# Editing a nanobody against a Methylovorus DUF3240 protein

The target was a DUF3240 domain-containing protein from Methylovorus.

Target sequence: MQESTTTMAVLQVSVQPEHEEQMVDYLIQTLPGVRFSSQMISLHGQPEGGLSLREQVLGTTRRCLFSVQAEAADLQALAAGLGQGALSFPVEYRVLPLLLAGQYTPATQRD

Starting nanobody, numbered sequentially rather than by an antibody scheme: QVQLQESGGGLVQAGGSLRLSCAASGTDFIIYRMGWYRQAPGKEREFVATITKNGITLYADSVKGRFTISRDNAKNTVYLQMNSLKPEDTAVYYCAVKAYSRSRGGRTYKYWGQGTQVTVSS

Structure prediction before any mutation:
Amino acid sequence: MQESTTTMAVLQVSVQPEHEEQMVDYLIQTLPGVRFSSQMISLHGQPEGGLSLREQVLGTTRRCLFSVQAEAADLQALAAGLGQGALSFPVEYRVLPLLLAGQYTPATQRD
Amino acid sequence: QVQLQESGGGLVQAGGSLRLSCAASGTDFIIYRMGWYRQAPGKEREFVATITKNGITLYADSVKGRFTISRDNAKNTVYLQMNSLKPEDTAVYYCAVKAYSRSRGGRTYKYWGQGTQVTVSS
């Protein structure tokens, strides 16, 4: 019997841009079919260690931020893998609960 | 549909060991996470352990260091090795799997087994 009750959440995880493809592979391998988006962001207030020459001058860092929406238990498994060293590079992440998510479809696209 | 077949429960004395097995079968699904939950009489079902297809494990604090989860991907079978059992581990243990189906709109599904009784006597 399939359980119908679920708790949805969003995992936000950021990596250095050179690790974007490895992060995508990790997401797909751990949760096949998961939906996620990515965007480039500038982080402020970072420690200087590991900064590029440009980052050291500007005091900001570039990161690729992934947003992954899935059931909370699935995201806990993803996060556990990060803490168990599944990736060879640093990541920063958080998991946020979802109160509501929805989708609007215009009538002209409905059957 | 995913079908689940559990085995390995029973009666054991405190300090003893049991090994639970759960074989999953079905077509048109990728079983990406398998795990175990338990429910004692009068209590809510609680998480015990889970393992992903690529080997990531997660345990409830109450069983860490005593229970080990593993899986055989070729057989779609998950195992729970339960050592140093305590009377507090007495419960019906349920196998649960998470499956992905592209043919059903890319949705994920959770399937439960029928449960197997584990009883730990003092």

Every structure and effect described here rests on a computed prediction of the interface, not on a measurement.

## 1. L58H

The first edit put histidine in place of Leu58, a CDR2 residue that only grazed Gln76 and Ala80 on a target helix. Compared with the starting design, which served as the first reference, it was computed to be highly unfavorable. The nanobody could no longer be placed reliably on the target. A polar ring may have been a poor neighbour for the target's Ala80, though such light contacts hardly explained so large a loss.

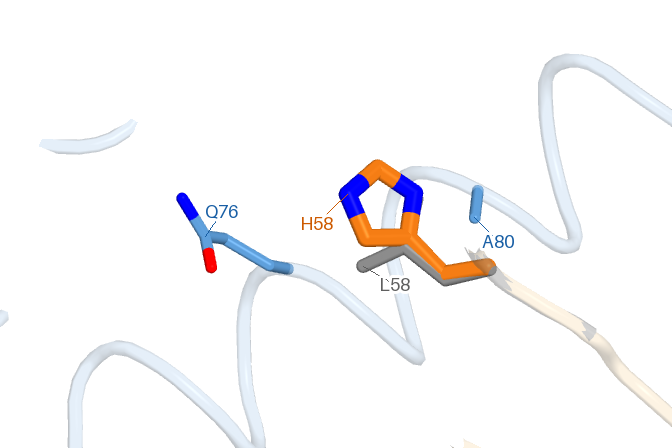
L58H laid onto the reference pose near target Gln76 and Ala80, with the old side chain gray, the new one orange and target residues blue. These views use one predicted model apiece and draw its polar contacts as dashes; only those that persist from model to model count as bonds in the text.

## 2. Y100Q

In CDR3, Tyr100 rested against the target's loop residues Pro32 and Gly33. Changing it to glutamine was expected to hurt badly, and no dependable binding mode emerged. Proline and glycine offer a surface that a flat ring can cover, and a flexible amide probably covered it less well.

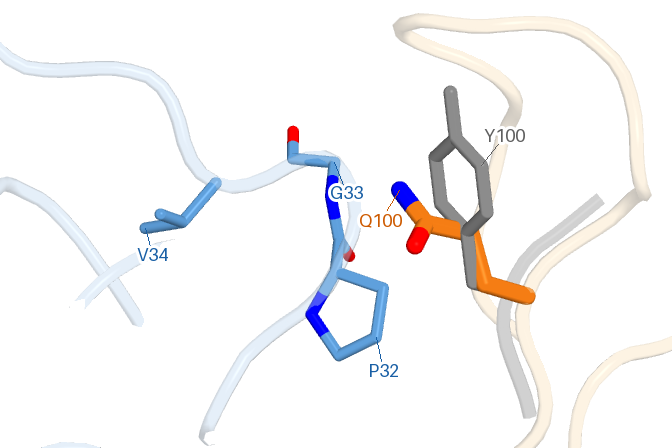
Y100Q laid onto the reference pose, beside target Pro32, Gly33 and Val34.

## 3. Y100K

Lysine was next to replace the tyrosine lying over target Pro32 and Gly33. The computed effect was strongly unfavorable, with the arrangement of the complex left uncertain. A long, charged side chain was apparently no substitute for an aromatic face.

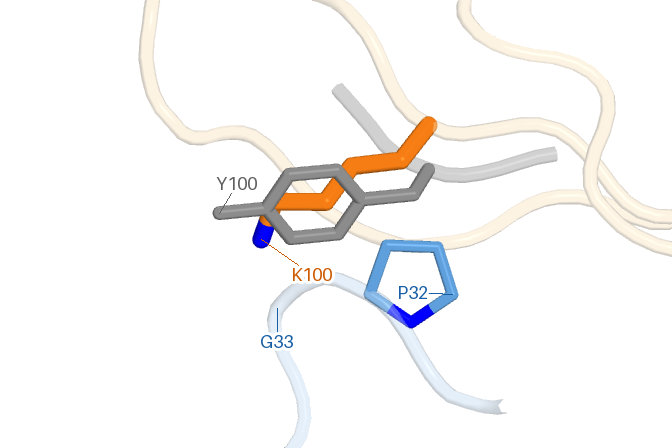
Y100K with target Pro32 and Gly33.

## 4. Y32Q

This variant placed glutamine at Tyr32 of CDR1, which packed against target Leu31, Pro32 and Asp74 and hydrogen-bonded to that aspartate. The edit was expected to hurt a great deal, and it left no trustworthy pose. Glutamine can also donate a hydrogen bond, so the missing ring was the likelier cause.

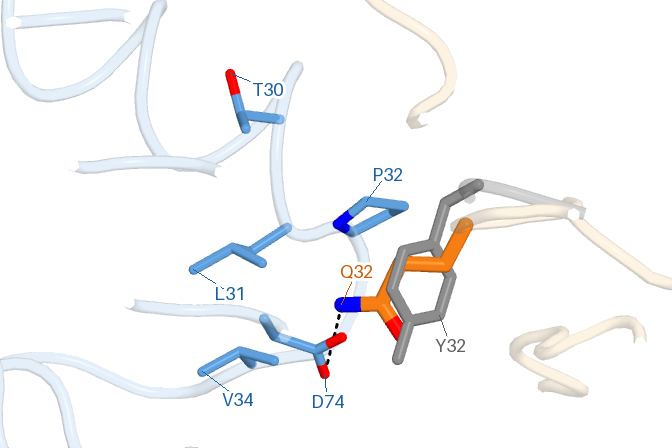
Y32Q among target Thr30, Leu31, Pro32, Val34 and Asp74.

## 5. T52S

Thr52 in CDR2 made glancing contact with target Thr30 and Ala77. Trimming it to serine was computed to be very unfavorable, and the nanobody's position became unclear. Only a methyl group had gone. It may have filled a small gap or steadied CDR2, but the contacts alone did not account for the size of the effect.

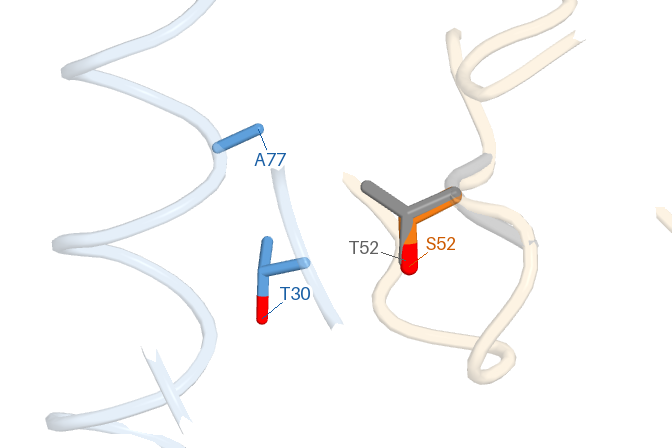
T52S overlaid on the reference pose, with target Thr30 and Ala77.

## 6. Y32N

Asparagine took the place of the binder's Tyr32, the ring set against target Leu31, Pro32 and Asp74. This was expected to hurt severely. No reliable complex was predicted, plausibly because a short amide could neither span the nonpolar patch nor reach the aspartate.

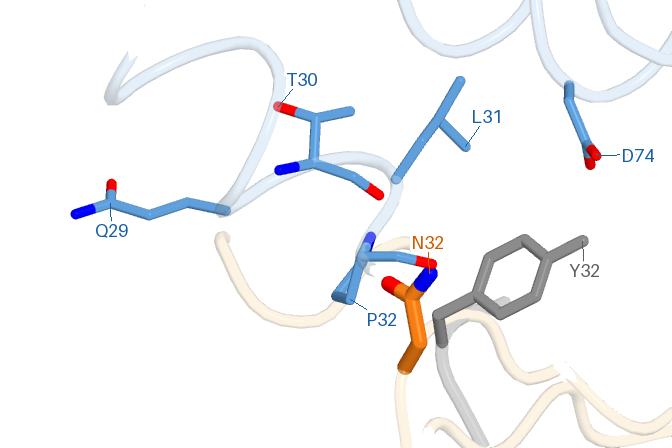
Y32N with target Gln29, Thr30, Leu31, Pro32 and Asp74.

## 7. L58W

The binder's Leu58, in light contact with target Gln76 and Ala80, became tryptophan. The change was computed to be highly unfavorable and gave no settled pose. The indole may have been too bulky to sit beside the target helix.

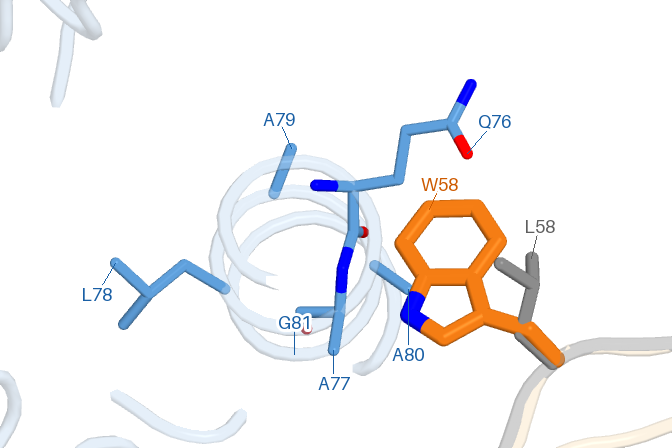
L58W laid onto the reference pose along target residues Gln76 to Gly81.

## 8. Y100W

The binder's Tyr100, lying on target Pro32 and Gly33, was changed to tryptophan. This edit was expected to help, and the variant became the reference.

Trp100 covered the same target residues, while the binder's framework residue Phe47 gained packing against target Glu3. Taken with the glutamine and lysine variants, this suggested that the target loop favored a broad aromatic surface. The new framework contact hinted that a small shift of the whole nanobody also contributed.

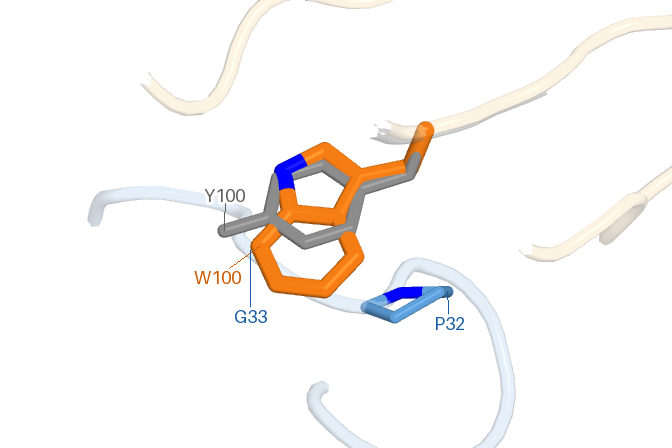
Y100W with target Pro32 and Gly33.

## 9. Y32F

With Y100W carried forward, phenylalanine replaced the binder's Tyr32, removing the hydroxyl that bonded to target Asp74. The result was computed to be unfavorable.

The ring still packed against target Leu31, Pro32 and Asp74, but the hydrogen bond was gone. Target Glu3 also lost its salt bridge to binder Arg33, along with its hydrogen bond and packing with binder Tyr37. The ring seemed sufficient to preserve a pose, while the hydroxyl may have helped hold the orientation that reached Glu3.

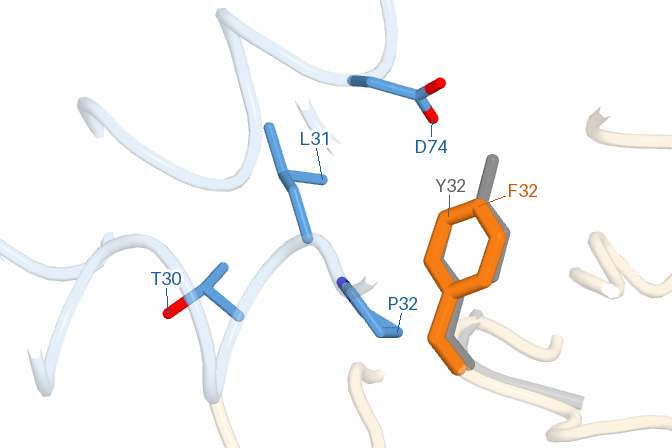
Y32F with target Thr30, Leu31, Pro32 and Asp74.

## 10. Y32K

Here lysine replaced the binder's Tyr32 next to target Leu31, Pro32 and Asp74. It was expected to hurt greatly, and the prediction did not settle on a binding mode. Although lysine could in principle pair with the aspartate, charge apparently did not make up for lost ring packing.

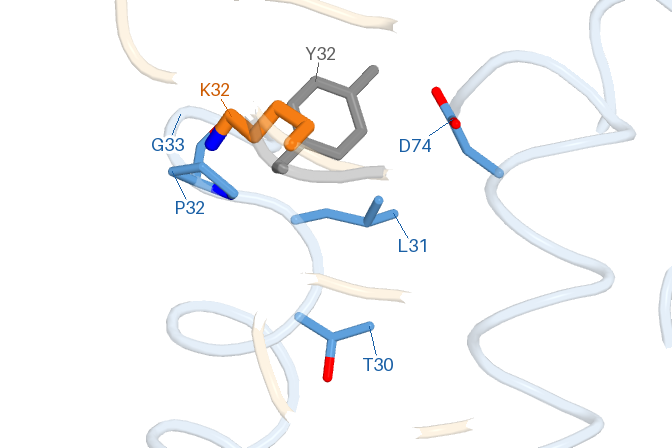
Y32K overlaid on the reference pose, near target Thr30, Leu31, Pro32, Gly33 and Asp74.

## 11. R33H

In the reference, Arg33 of CDR1 formed salt bridges with target Glu3 and Asp74 and leaned on Ala73. Histidine here was computed to be strongly unfavorable, leaving no credible placement. Being shorter and mostly uncharged at neutral pH, it probably could not serve these acidic partners.

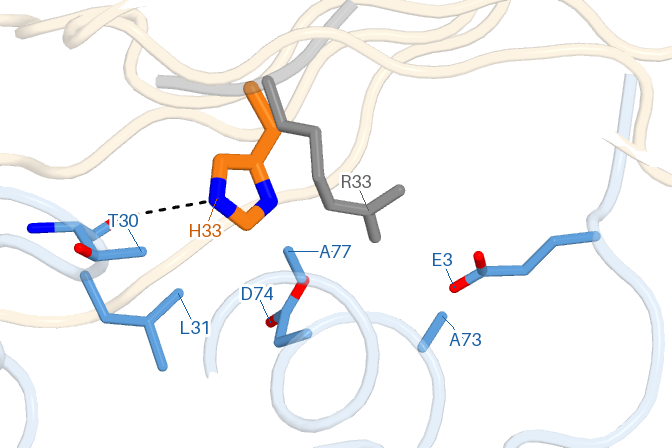
R33H with nearby target residues, including Glu3, Ala73, Asp74 and Ala77.

## 12. L58K

The binder's Leu58, which in this reference lay against target Met1, was changed to lysine. The edit was expected to hurt substantially, and the pose became unreliable. With histidine and tryptophan also disfavored, the position seemed to prefer a medium-sized aliphatic side chain.

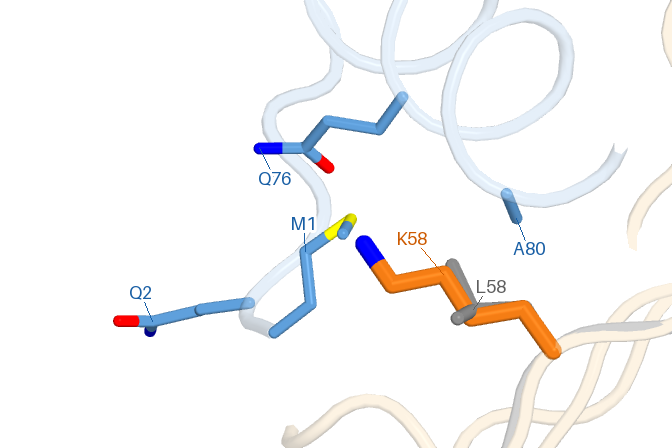
L58K laid onto the reference pose, with target Met1, Gln2, Gln76 and Ala80.

## 13. I56L

Ile56 in CDR2 sat against the target's helical residues Tyr26, Ala80 and Gly81. Swapping it for leucine was computed to be very unfavorable, with no convincing complex to inspect. The two side chains match in size and are similarly nonpolar, so shape may have mattered, but the contacts offered no clear explanation.

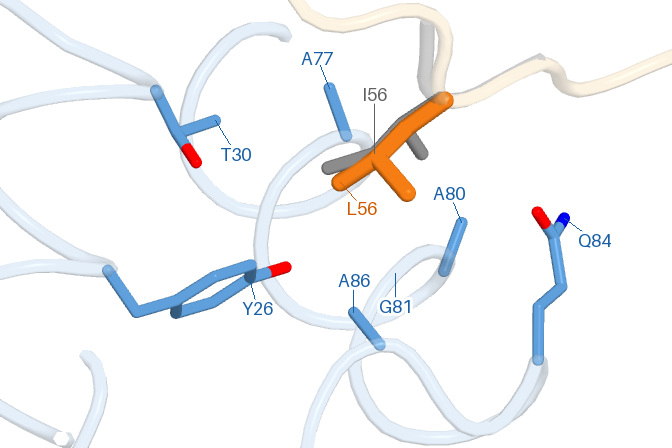
I56L overlaid on the reference pose, among target residues including Tyr26, Ala80 and Gly81.

## 14. K98L

This edit put leucine at Lys98 of CDR3, which formed salt bridges with Glu71 on a target strand and Asp74 on the following helix. It was expected to hurt heavily. The nanobody had no well-defined position afterward, probably because the target's carboxylates now faced a nonpolar group in place of a countercharge.

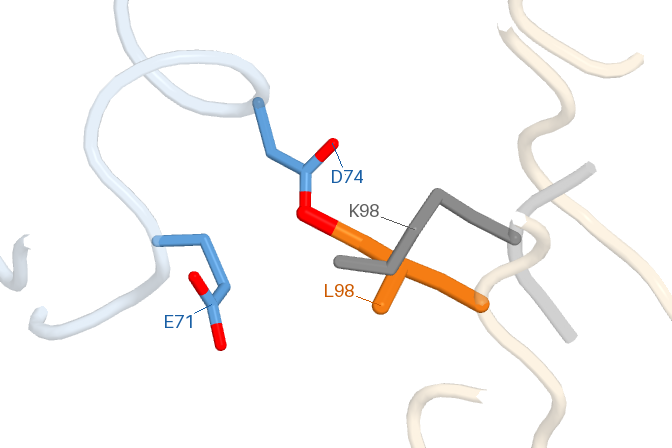
K98L with target Glu71 and Asp74.

## 15. I56F

Phenylalanine replaced the binder's Ile56, which touched target Tyr26, Ala80 and Gly81. The edit was computed to be favorable, so it joined Y100W in a new reference.

Phe56 kept target Tyr26 and Gly81, gave up Ala80 and reached Gln84 and Ala86. Elsewhere, binder Arg33, Thr52 and Leu58 gained packing against target Asp74, Ala77 and Gln76, respectively. In exchange, target Glu3 lost its contacts with binder Arg33 and Phe47, and target Met1 lost binder Leu58.

The nanobody appeared to trade contact at the target's N-terminus for a closer fit along the helix. Given the leucine result, the ring's flat shape and reach were a likelier cause than hydrophobicity alone.

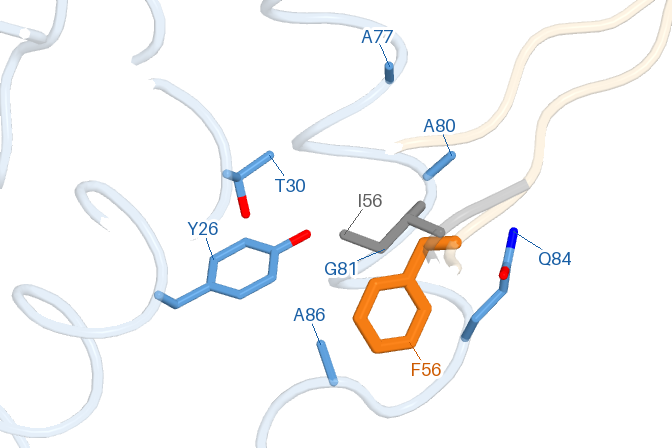
I56F among target residues including Tyr26, Ala80, Gly81, Gln84 and Ala86.

## 16. Y32F

Y32F was now made on the reference carrying both I56F and Y100W, where binder Tyr32 still touched target Leu31 and Pro32 and hydrogen-bonded to Asp74. The computed effect was roughly neutral, and the tyrosine was retained.

Phe32 kept the ring packing without the hydrogen bond, and binder Phe56 lost contact with target Tyr26. The hydroxyl seemed to matter less than in variant 9, perhaps because this reference relied less on target Glu3. The same edit could thus have different effects in different backgrounds.

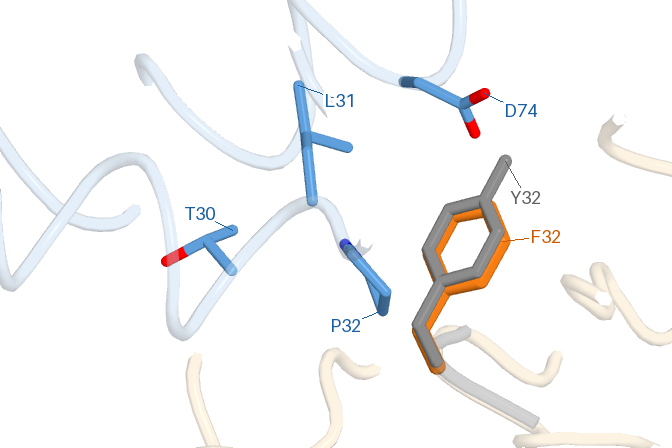
Y32F beside target Thr30, Leu31, Pro32 and Asp74.

## 17. K53I

Lys53 in CDR2 had no consistent contact with the target. Replacing it with isoleucine was expected to help, and the edit was kept.

Ile53 only brushed target Gln29, but its neighbour in the binder, Asn54, gained packing against that residue. The benefit may have been indirect, arising from a better-positioned loop or from removal of an unpaired charge.

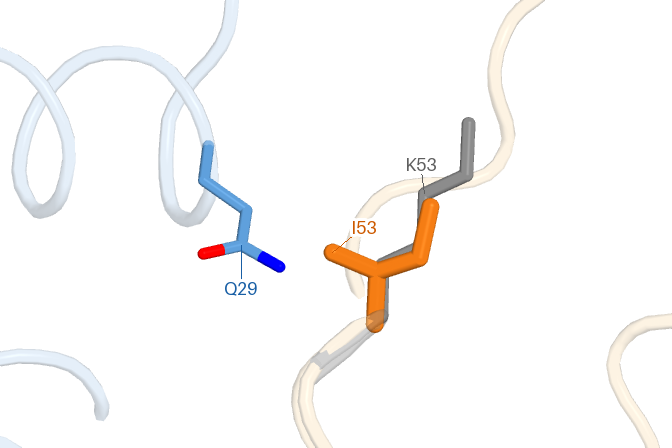
K53I with target Gln29.

## The final design and what the target wants

The best design was variant 17, which combined K53I, I56F and Y100W. It was computed to be far more favorable than the start, although confidence in its predicted interface was only moderate.

Final sequence: QVQLQESGGGLVQAGGSLRLSCAASGTDFIIYRMGWYRQAPGKEREFVATITINGFTLYADSVKGRFTISRDNAKNTVYLQMNSLKPEDTAVYYCAVKAWSRSRGGRTYKYWGQGTQVTVSS

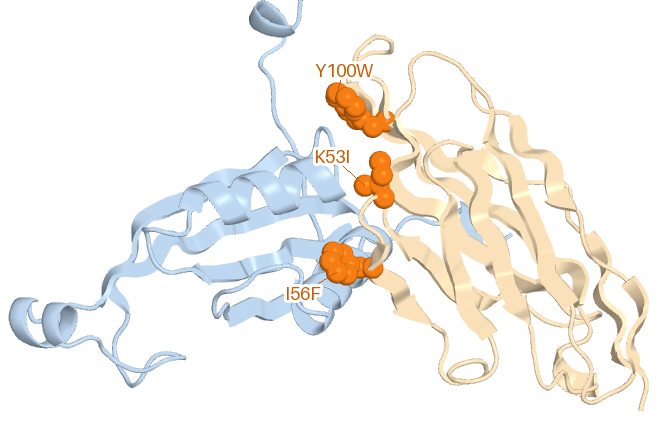
The whole final complex, with the target pale blue, the binder pale orange and the K53I, I56F and Y100W side chains as orange spheres.

The predictions favored aromatic rings at binder positions 32, 56 and 100. Tryptophan did best at 100, over target Pro32 and Gly33, and phenylalanine at 56, against target Tyr26, Gly81, Gln84 and Ala86. At 32, facing target Leu31, Pro32 and Asp74, tyrosine was the safer choice, since phenylalanine matched it in only one background.

They also favored positive charge opposite the target's acidic patch, with binder Arg33 paired to Asp74 and binder Lys98 to Glu71 and Asp74. In CDR2 they preferred threonine at 52, isoleucine at 53 and leucine at 58. Binder Asn54 hydrogen-bonded to target Thr30, and binder Thr57 made a backbone hydrogen bond to target Gln84, but neither was varied.

The changes to avoid, by these predictions, were amide or charged side chains in place of the rings at binder positions 32 and 100, loss of charge at 33 or 98, and polar or bulky residues at 58. Even the conservative edits T52S and I56L were strongly disfavored, so this target appeared to want the right side-chain shape as well as the right chemistry.